# Substitutions in an antibody Fv designed against a DUF1433 domain-containing protein

Target, a DUF1433 domain-containing protein: MKESEKQALFQEAEAKAVKYFKDKYEMNVVITSKELLPEMALDSIAMEGHVVDQEDQEFTISYDYNDKKIKNFGMSPAIKAAIIEKGHDPFAK

Starting Fv, numbered sequentially along each chain: VH: EVKLEESGAELVRPGASVTLSCAASGYLFANYGMHWVKQPPVGGLEWIGTLYPLNDFTAYNQNFKGRATLTADKSSSTAYMELRSLTSEDSAVYYCTRLNYYSYSTDQSRHRSYWGQGTSVTVSS VL: DIQMTQSPSSLSASLGGKVTITCQSSQDIDNYLGWYQHKPGKGPRLLIHYATNLQPDIPSRFSGSGSGRDYSFSISNLEPEDTATYYCLQLKKFPLTFGAGTKLELK

Structure prediction before any mutation:
């Protein structure tokens, strides 16, 4: 995969993750880490981030760039509590 | 804080099997590959294999000739390596590791490569 | 399989000096190469990923360069704690393969 293609996938993955949290939980988030996993093993970008200005409200999330889906969520206790406070269910898919 | 905690030292006889464990915490275990690396008493590091818990993808170093089996328990965030048909050449320190493939991060306080403390295996006759 | 040829196998160097270690791959690895420091009794430590990208908290006196099949790693302003064995690791293709290592001792 060319460098320009990797950068395009990173931009796509970040946009999908940000949109996911905005649409589902009404939260603005920042992606602080992106990792392209080995193409021979997975078609995924793993990401870490937090709610804007709330660094303890952390999450991890992945993006499968072949099926174009956000998957595999990890959430800190702080972001779970914030989601519940907004009236949403952090355990619903 | 990410931690990879490996199981304790093993003393085993030739021909036996051993299972080593690597308990992960502080990150989403299933999204990343867990790799195993051998450090013999003399010589350099040797990659053994990897398992990606998300899709059960595995790859192995041919030098282990099907003697190594990698598994994971996602509910306990623990990776396992079974080594079979042990010889004295298997005496080594074995590491589990999450490797840094190709990444970008704005968080200067975090590394993206994590290693266990190593498990010593001694095979004696 | 991709073979990694690491040179030299050992080095002695003076404090404040500079050393350079090389790895040559048998195939193009497109900068999928990490440089590791390994000290006895500890797990290896990643210094540089993707051939040139310095890890967080690693001083800028460590550097990596190269492309294709030819990669170099340098330490300037050598300090006593730099005594270690250094490895390259290619991550382009399974099986992943290390260089043979370079033992660095400071005088």
């Amino acid at each position: 995969m060319k460098e320009s293609e990797k950068q395009a996938l990173f931009q796509e993955a970040e946009a999908k993750a940000v949109k996911y949290f905005k649409d589902k939980y009404e939260m603005n988030v920042v992606i602080t880490s992106k990792e392209l996993l080995p193409e021979m093993a997975l078609d995924s970008i793993a990401m870490e981030g937090h709610v804007v200005d709330q660094e303890d409200q952390e999450f991890t999330i992945s993006y499968d760039y072949n099926d174009k889906k956000i998957k595999n969520f990890g959430m800190s206790p702080a972001i779970k509590a914030a989601i519940i406070e907004k009236g949403h269910d952090p355990f619903a898919k | 804080e990410v931690k990879l905690e490996e199981s304790g030292a093993e003393l085993v006889r030739p021909g036996a099997s051993v299972t080593l464990s690597c308990a992960a915490s502080g990150y989403l275990f299933a999204n990343y590959g867990m790799h195993w690396v051998k450090q013999p008493p003399v010589g350099g590091l040797e990659w053994i294999g990897t398992l990606y818990p998300l899709n059960d993808f595995t790859a192995y170093n041919q030098n282990f000739k099907g003697r190594a089996t990698l598994t994971a328990d996602k509910s306990s965030s623990t990776a396992y390596m079974e080594l079979r048909s042990l010889t004295s050449e298997d005496s080594a320190v074995y590491y589990c590791t999450r490797l840094n493939y190709y990444s970008y991060s704005t968080d200067q306080s975090r590394h993206r490569s994590y290693w266990g403390q190593g498990t010593s295996v001694t095979v004696s006759s | 399989d991709i073979q990694m040829t690491q040179s030299p196998s050992s080095l002695s160097a003076s404090l404040g000096g500079k050393v350079t270690i090389t790895c040559q791959s048998s195939q193009d690895i497109d900068n999928y190469l990490g440089w590791y420091q390994h000290k006895p009794g500890k797990g290896p430590r990643l210094l540089i990923h993707y051939a040139t990208n310095l890890q967080p908290d690693i001083p800028s006196r460590f550097s990596g360069s190269g492309s294709g099949r030819d990669y170099s790693f340098s330490i300037s302003n050598l300090e006593p704690e730099d005594t270690a064995t250094y490895y390259c690791l290619q991550l382009k293709k399974f099986p992943l393969t290390f260089g043979a290592g370079t033992k660095l001792e400071l005088k």

All structures and binding outcomes described here are computed predictions, and none has been measured.

## Heavy L28->F and light Y32->E

Heavy L28, in CDR-H1, rests against target T60, N72 and F73, while light Y32, in CDR-L1, hydrogen-bonds to target K6. With both substitutions the modelled interaction gets stronger, and this design becomes the incumbent, the one on which new substitutions are made. Heavy F28 spreads over target F59, T60, G74 and M75, and light E32 forms a salt bridge with target K6. Broader packing and charge pairing could each contribute.

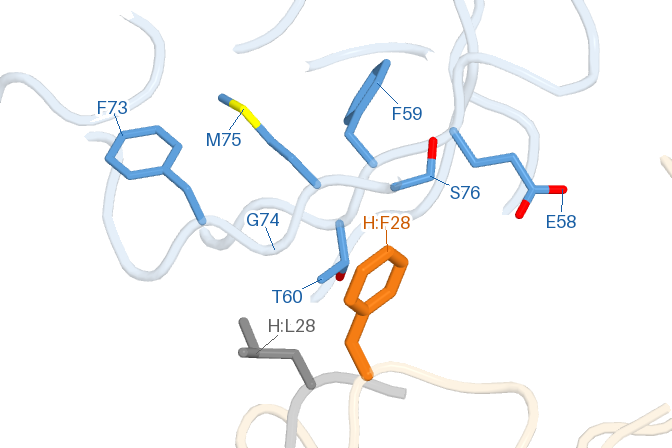
Heavy L28->F near target F59, T60, G74 and M75, with the old side chain gray, the new one orange and target residues blue. Throughout, dashed lines are the polar contacts of just the one model drawn; the text counts only contacts that most of the models share.

## Heavy Y52->L and S103->D

Heavy Y52, in CDR-H2, contacts target P38, A41 and L42, and heavy S103, in CDR-H3, lies against target E35. The variant is expected to be a much weaker binder than the incumbent and is dropped. It cannot be placed reliably, but leucine may cover too little surface and aspartate may repel target E35.

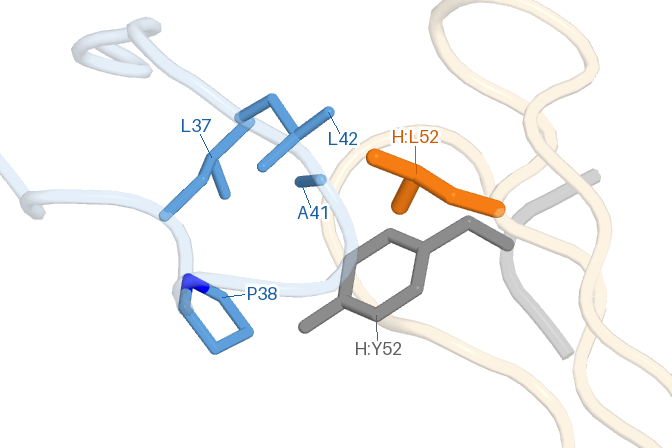
Heavy Y52->L with target L37, P38, A41 and L42.

## Heavy N55->Y and T106->P

Heavy N55 hydrogen-bonds to the backbone of target A41 and touches L42; heavy T106 hydrogen-bonds to the backbone of target T32. The modelled interaction is essentially unchanged, so the incumbent stays. Heavy Y55 reaches target L37, L42 and N72, whereas heavy P106, lacking an amide hydrogen, only grazes T32. Added packing may offset lost hydrogen bonds.

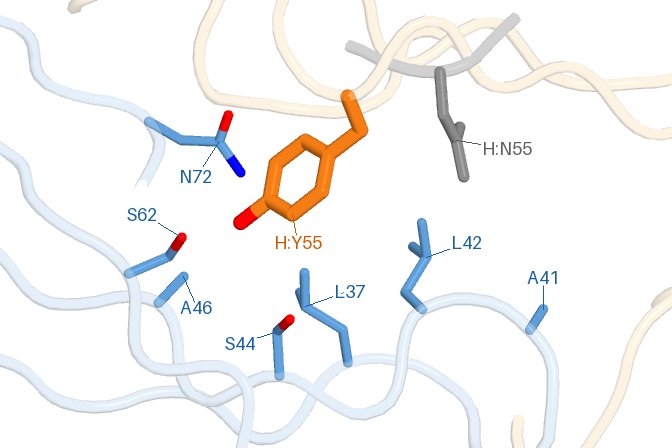
Heavy N55->Y among target L37, A41, L42 and N72.

## Heavy Y101->V and Y102->W

Heavy Y101 bonds through its backbone to target E35 and contacts E35 and P38. Heavy Y102 hydrogen-bonds to target E3 and Q7, nestles against K6 and F10, and pairs backbones with L36. Replacing both makes the modelled interaction far weaker, and neither substitution is kept. No dependable structure emerges; plausibly this stretch of CDR-H3 relies on tyrosine's shape and hydroxyl.

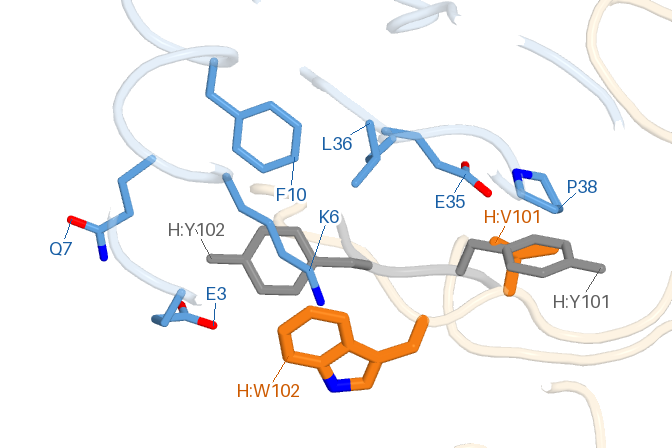
Heavy Y101->V and Y102->W beside target E3, K6, F10, E35, L36 and P38.

## Heavy Y102->S and R110->H

Heavy Y102 bridges a target helix and the strand residue L36, while heavy R110 only brushes target E58. A much weaker binder is expected, and the incumbent stands. The binding geometry is uncertain. Losing the well-embedded ring seems the likelier cause, although histidine also gives up most of the positive charge near an acidic residue.

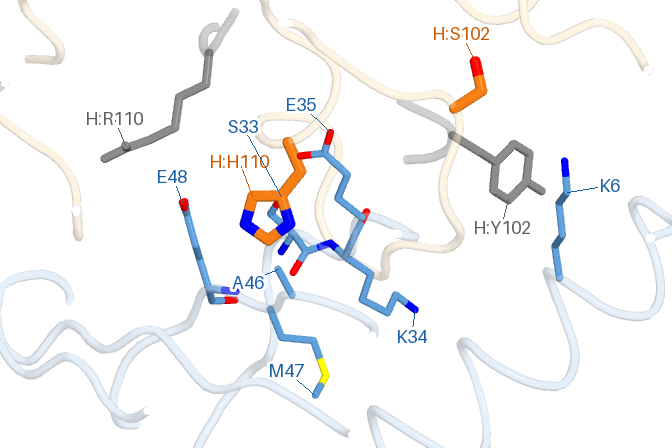
Heavy Y102->S and R110->H, laid onto the earlier design's pose, with target K6, K34, E35 and E48.

## Heavy F28->P and S103->A

Heavy F28 covers target F59, T60, G74 and M75, and heavy S103 adjoins target E35. The modelled interaction gets much weaker, and the pair is discarded. With no trustworthy complex to inspect, the explanation is tentative: proline removes the aromatic surface and may distort CDR-H1, while alanine removes a polar group.

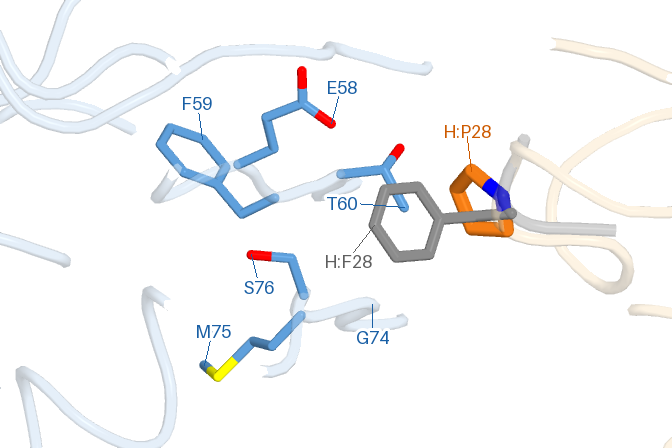
Heavy F28->P, laid onto the earlier design's pose, near target F59, T60, G74 and M75.

## Heavy L54->K and S105->N

Heavy L54 sits against target L42 and N72, and heavy S105 hydrogen-bonds to the backbone of target T32. This variant is expected to be a weaker binder and is not retained. Heavy K54 keeps leucine's contacts and adds a hydrogen bond to target S62, but heavy N105 makes no lasting contact, and the salt bridge from heavy R98 to target E35 disappears. The CDR-H3 losses may outweigh the gain.

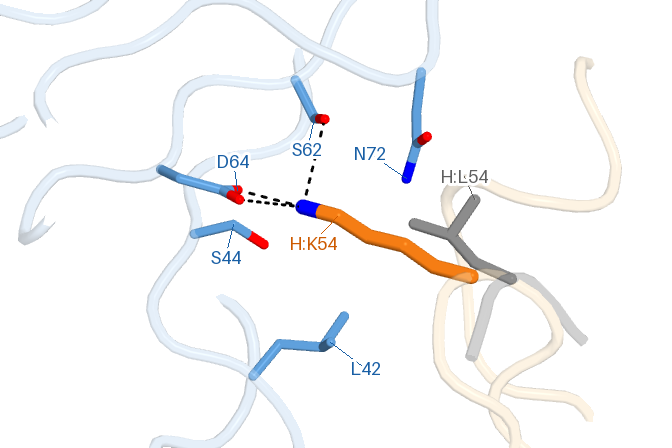
Heavy L54->K with target L42, S62 and N72.

## Heavy Y52->F and N100->Y

Heavy Y52 touches target P38, A41 and L42, whereas heavy N100 scarcely reaches target E35. The modelled interaction holds about level, leaving the incumbent in place. Heavy F52 still meets target P38 and A41, and heavy Y100 remains peripheral. The hydroxyl at heavy 52 therefore appears dispensable.

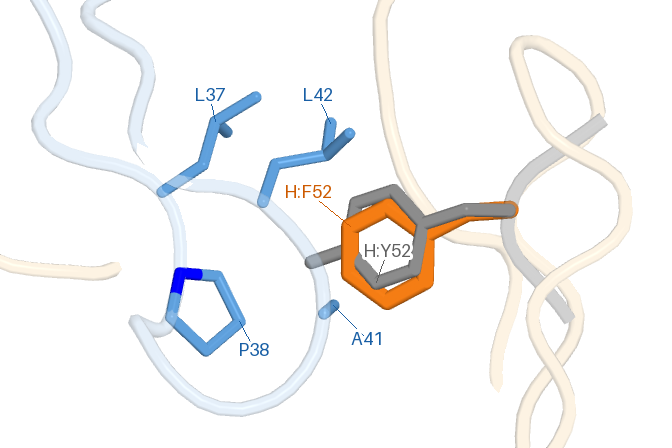
Heavy Y52->F beside target L37, P38, A41 and L42.

## Heavy Y101->F and S105->A

Heavy Y101 engages target E35 and P38, and heavy S105 bonds to the backbone of target T32. Removing both hydroxyls gives what is expected to be a far weaker binder, which is set aside. Heavy F101 now contacts target P38 and M40, and heavy A105 touches E35. The hydrogen bonds from both positions vanish, as does the heavy R98 salt bridge, suggesting that CDR-H3 shifts along the target.

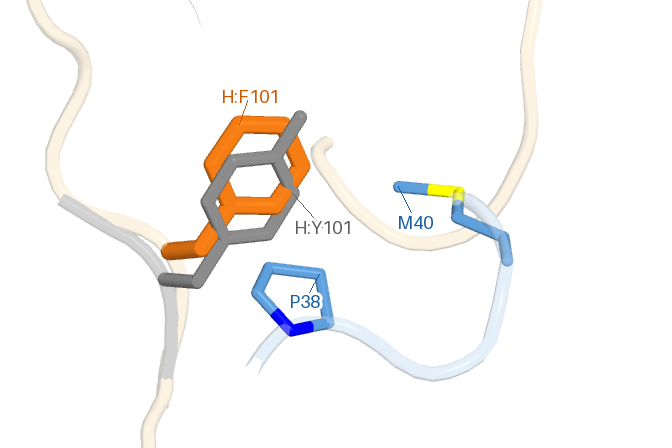
Heavy Y101->F with target P38 and M40, the old binder laid onto the new pose.

## Heavy L54->I and S103->N

Heavy L54 contacts target L42 and N72, and heavy S103 contacts target E35. Here the modelled interaction gets stronger, and both substitutions enter the incumbent. The new residues touch the same partners as the old, so the contacts do not explain the gain. A subtly better fit or a steadier loop is possible.

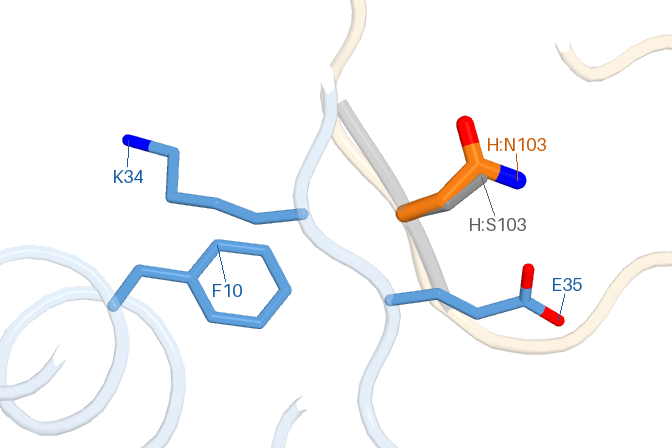
Heavy S103->N near target F10, K34 and E35.

## Heavy Y52->L and I54->V

Heavy Y52 lies against target P38, A41 and L42, with heavy I54 against target L42 and N72. Shrinking both makes the modelled interaction much weaker, so the incumbent is kept. The complex cannot be modelled with confidence. Both variants containing heavy L52 behave this way, which points to a need for an aromatic ring, though neither isolates it.

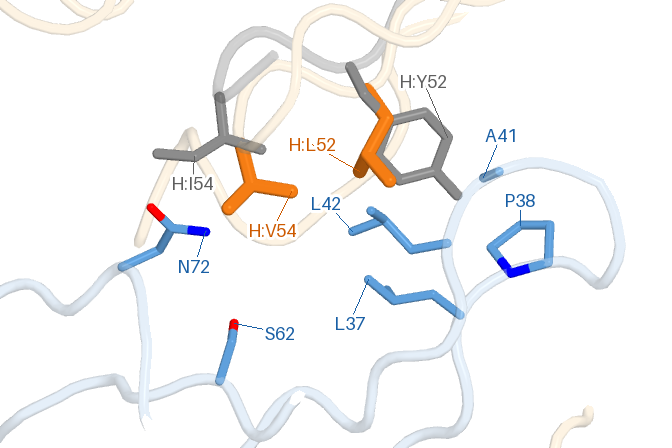
Heavy Y52->L and I54->V with target P38, A41, L42 and N72.

## Heavy R98->Y and Y101->S

Heavy R98 forms a salt bridge with target E35, and heavy Y101 contacts target E35 and P38. The result is expected to be a weaker binder and is not carried forward. Heavy Y98 offers target E35 a neutral hydrogen bond, while heavy S101 merely skims target L36. Lost ring packing and lost charge pairing are both plausible causes.

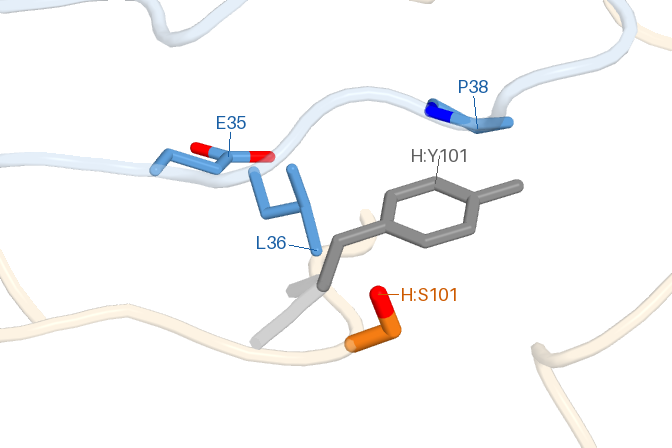
Heavy Y101->S beside target E35, L36 and P38.

## Heavy I54->S and N103->K

Heavy I54 meets target L42 and N72, and heavy N103 meets target E35. The modelled interaction gets far weaker, and the incumbent remains. Heavy S54 hardly reaches its partners, and heavy K103 finds no stable contact despite the nearby glutamate. Serine is probably too small, and lysine may be too long for its site.

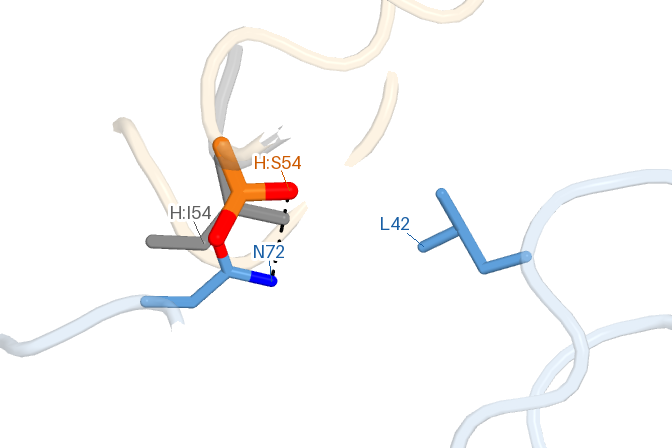
Heavy I54->S with target L42 and N72, the old binder laid onto the new pose.

## Heavy Y52->F and N55->Y

Heavy Y52 contacts target P38, A41 and L42; heavy N55 touches target L42 and bonds to the A41 backbone. The combination is expected to be a stronger binder and becomes the incumbent. Both new rings meet target L37, and heavy Y55 also covers L42, S44 and N72. This packing apparently outweighs the loss of the A41 hydrogen bond and the heavy R98 salt bridge. Each substitution appeared earlier in a neutral pair, so they may cooperate, although their partners and background differed then.

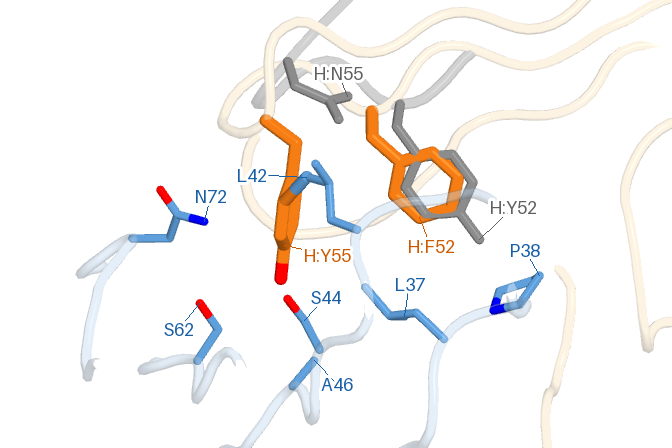
Heavy Y52->F and N55->Y around target L37, L42, S44 and N72.

## Heavy T106->N and light K92->Y

Heavy T106 pairs backbones with target T32. Light K92, in CDR-L3, makes a backbone hydrogen bond and a salt bridge with target E39. The modelled interaction becomes much weaker, and the pair is rejected. No reliable arrangement is predicted. Since proline at heavy 106 was tolerated in an earlier pair, losing the lysine's charge is a reasonable suspect.

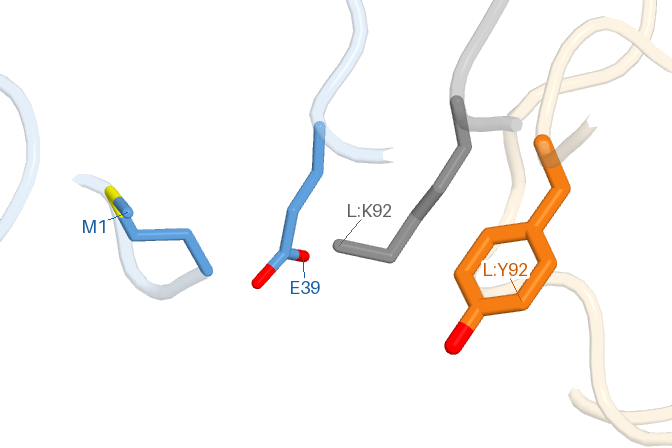
Light K92->Y near target M1 and E39.

## Heavy Y101->N and T106->V

Heavy Y101 contacts target E35, L37 and P38, and heavy T106 bonds to the target T32 backbone. This design is expected to be a far weaker binder, and the incumbent is unchanged. Heavy V106 preserves the backbone bond. Heavy N101 keeps its bond to target E35 and adds one to the L36 backbone, but loses the ring's packing, which hydrogen bonding seemingly cannot replace.

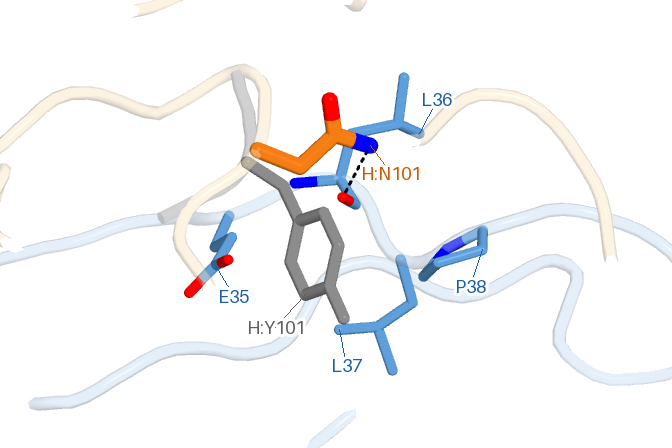
Heavy Y101->N with target E35, L36, L37 and P38.

## The resulting design

The best design carries heavy L28->F, Y52->F, L54->I, N55->Y and S103->N, plus light Y32->E. It is expected to be a much stronger binder than the starting Fv, and its interface is modelled with confidence.

Final Fv: VH: EVKLEESGAELVRPGASVTLSCAASGYFFANYGMHWVKQPPVGGLEWIGTLFPIYDFTAYNQNFKGRATLTADKSSSTAYMELRSLTSEDSAVYYCTRLNYYNYSTDQSRHRSYWGQGTSVTVSS VL: DIQMTQSPSSLSASLGGKVTITCQSSQDIDNELGWYQHKPGKGPRLLIHYATNLQPDIPSRFSGSGSGRDYSFSISNLEPEDTATYYCLQLKKFPLTFGAGTKLELK

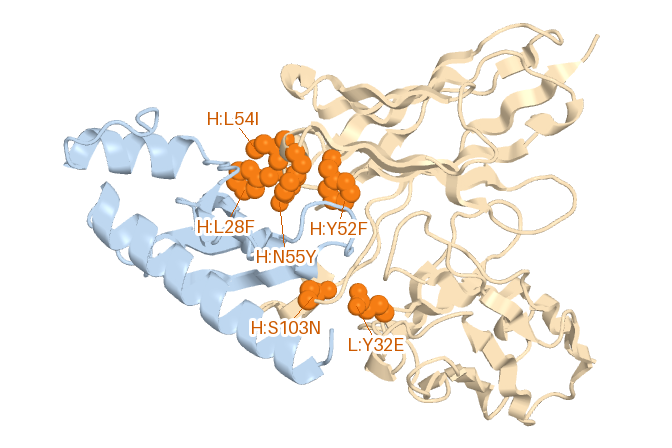
The whole final complex, with the target pale blue, the binder pale orange and side chains that differ from the start as orange spheres.

## What the predictions favor

The predictions favor a CDR-H3 that runs along the target strand from T32 to L36, held by backbone hydrogen bonds. Tyrosine is preferred at heavy 101 and 102, as every variant replacing either is predicted to bind more weakly. Heavy Y104 adds packing against target F10 and K34. Heavy 103 suits a modest, neutral polar residue such as asparagine, and heavy 105 suits serine.

Around this core, the models favor aromatic rings at heavy 52 and 55 against target L37, isoleucine at heavy 54, and phenylalanine at heavy 28 over target F59, T60, G74 and M75. Complementary charges complete the interface: light E32 with target K6, light K92 with target E39, and heavy R110 with target E48 and E58.

The predictions argue against shrinking heavy 52 or 54, placing a charge or alanine at heavy 103, introducing proline at heavy 28, or removing the charge of light K92. Because all substitutions were made in pairs, these single-position preferences remain inferences.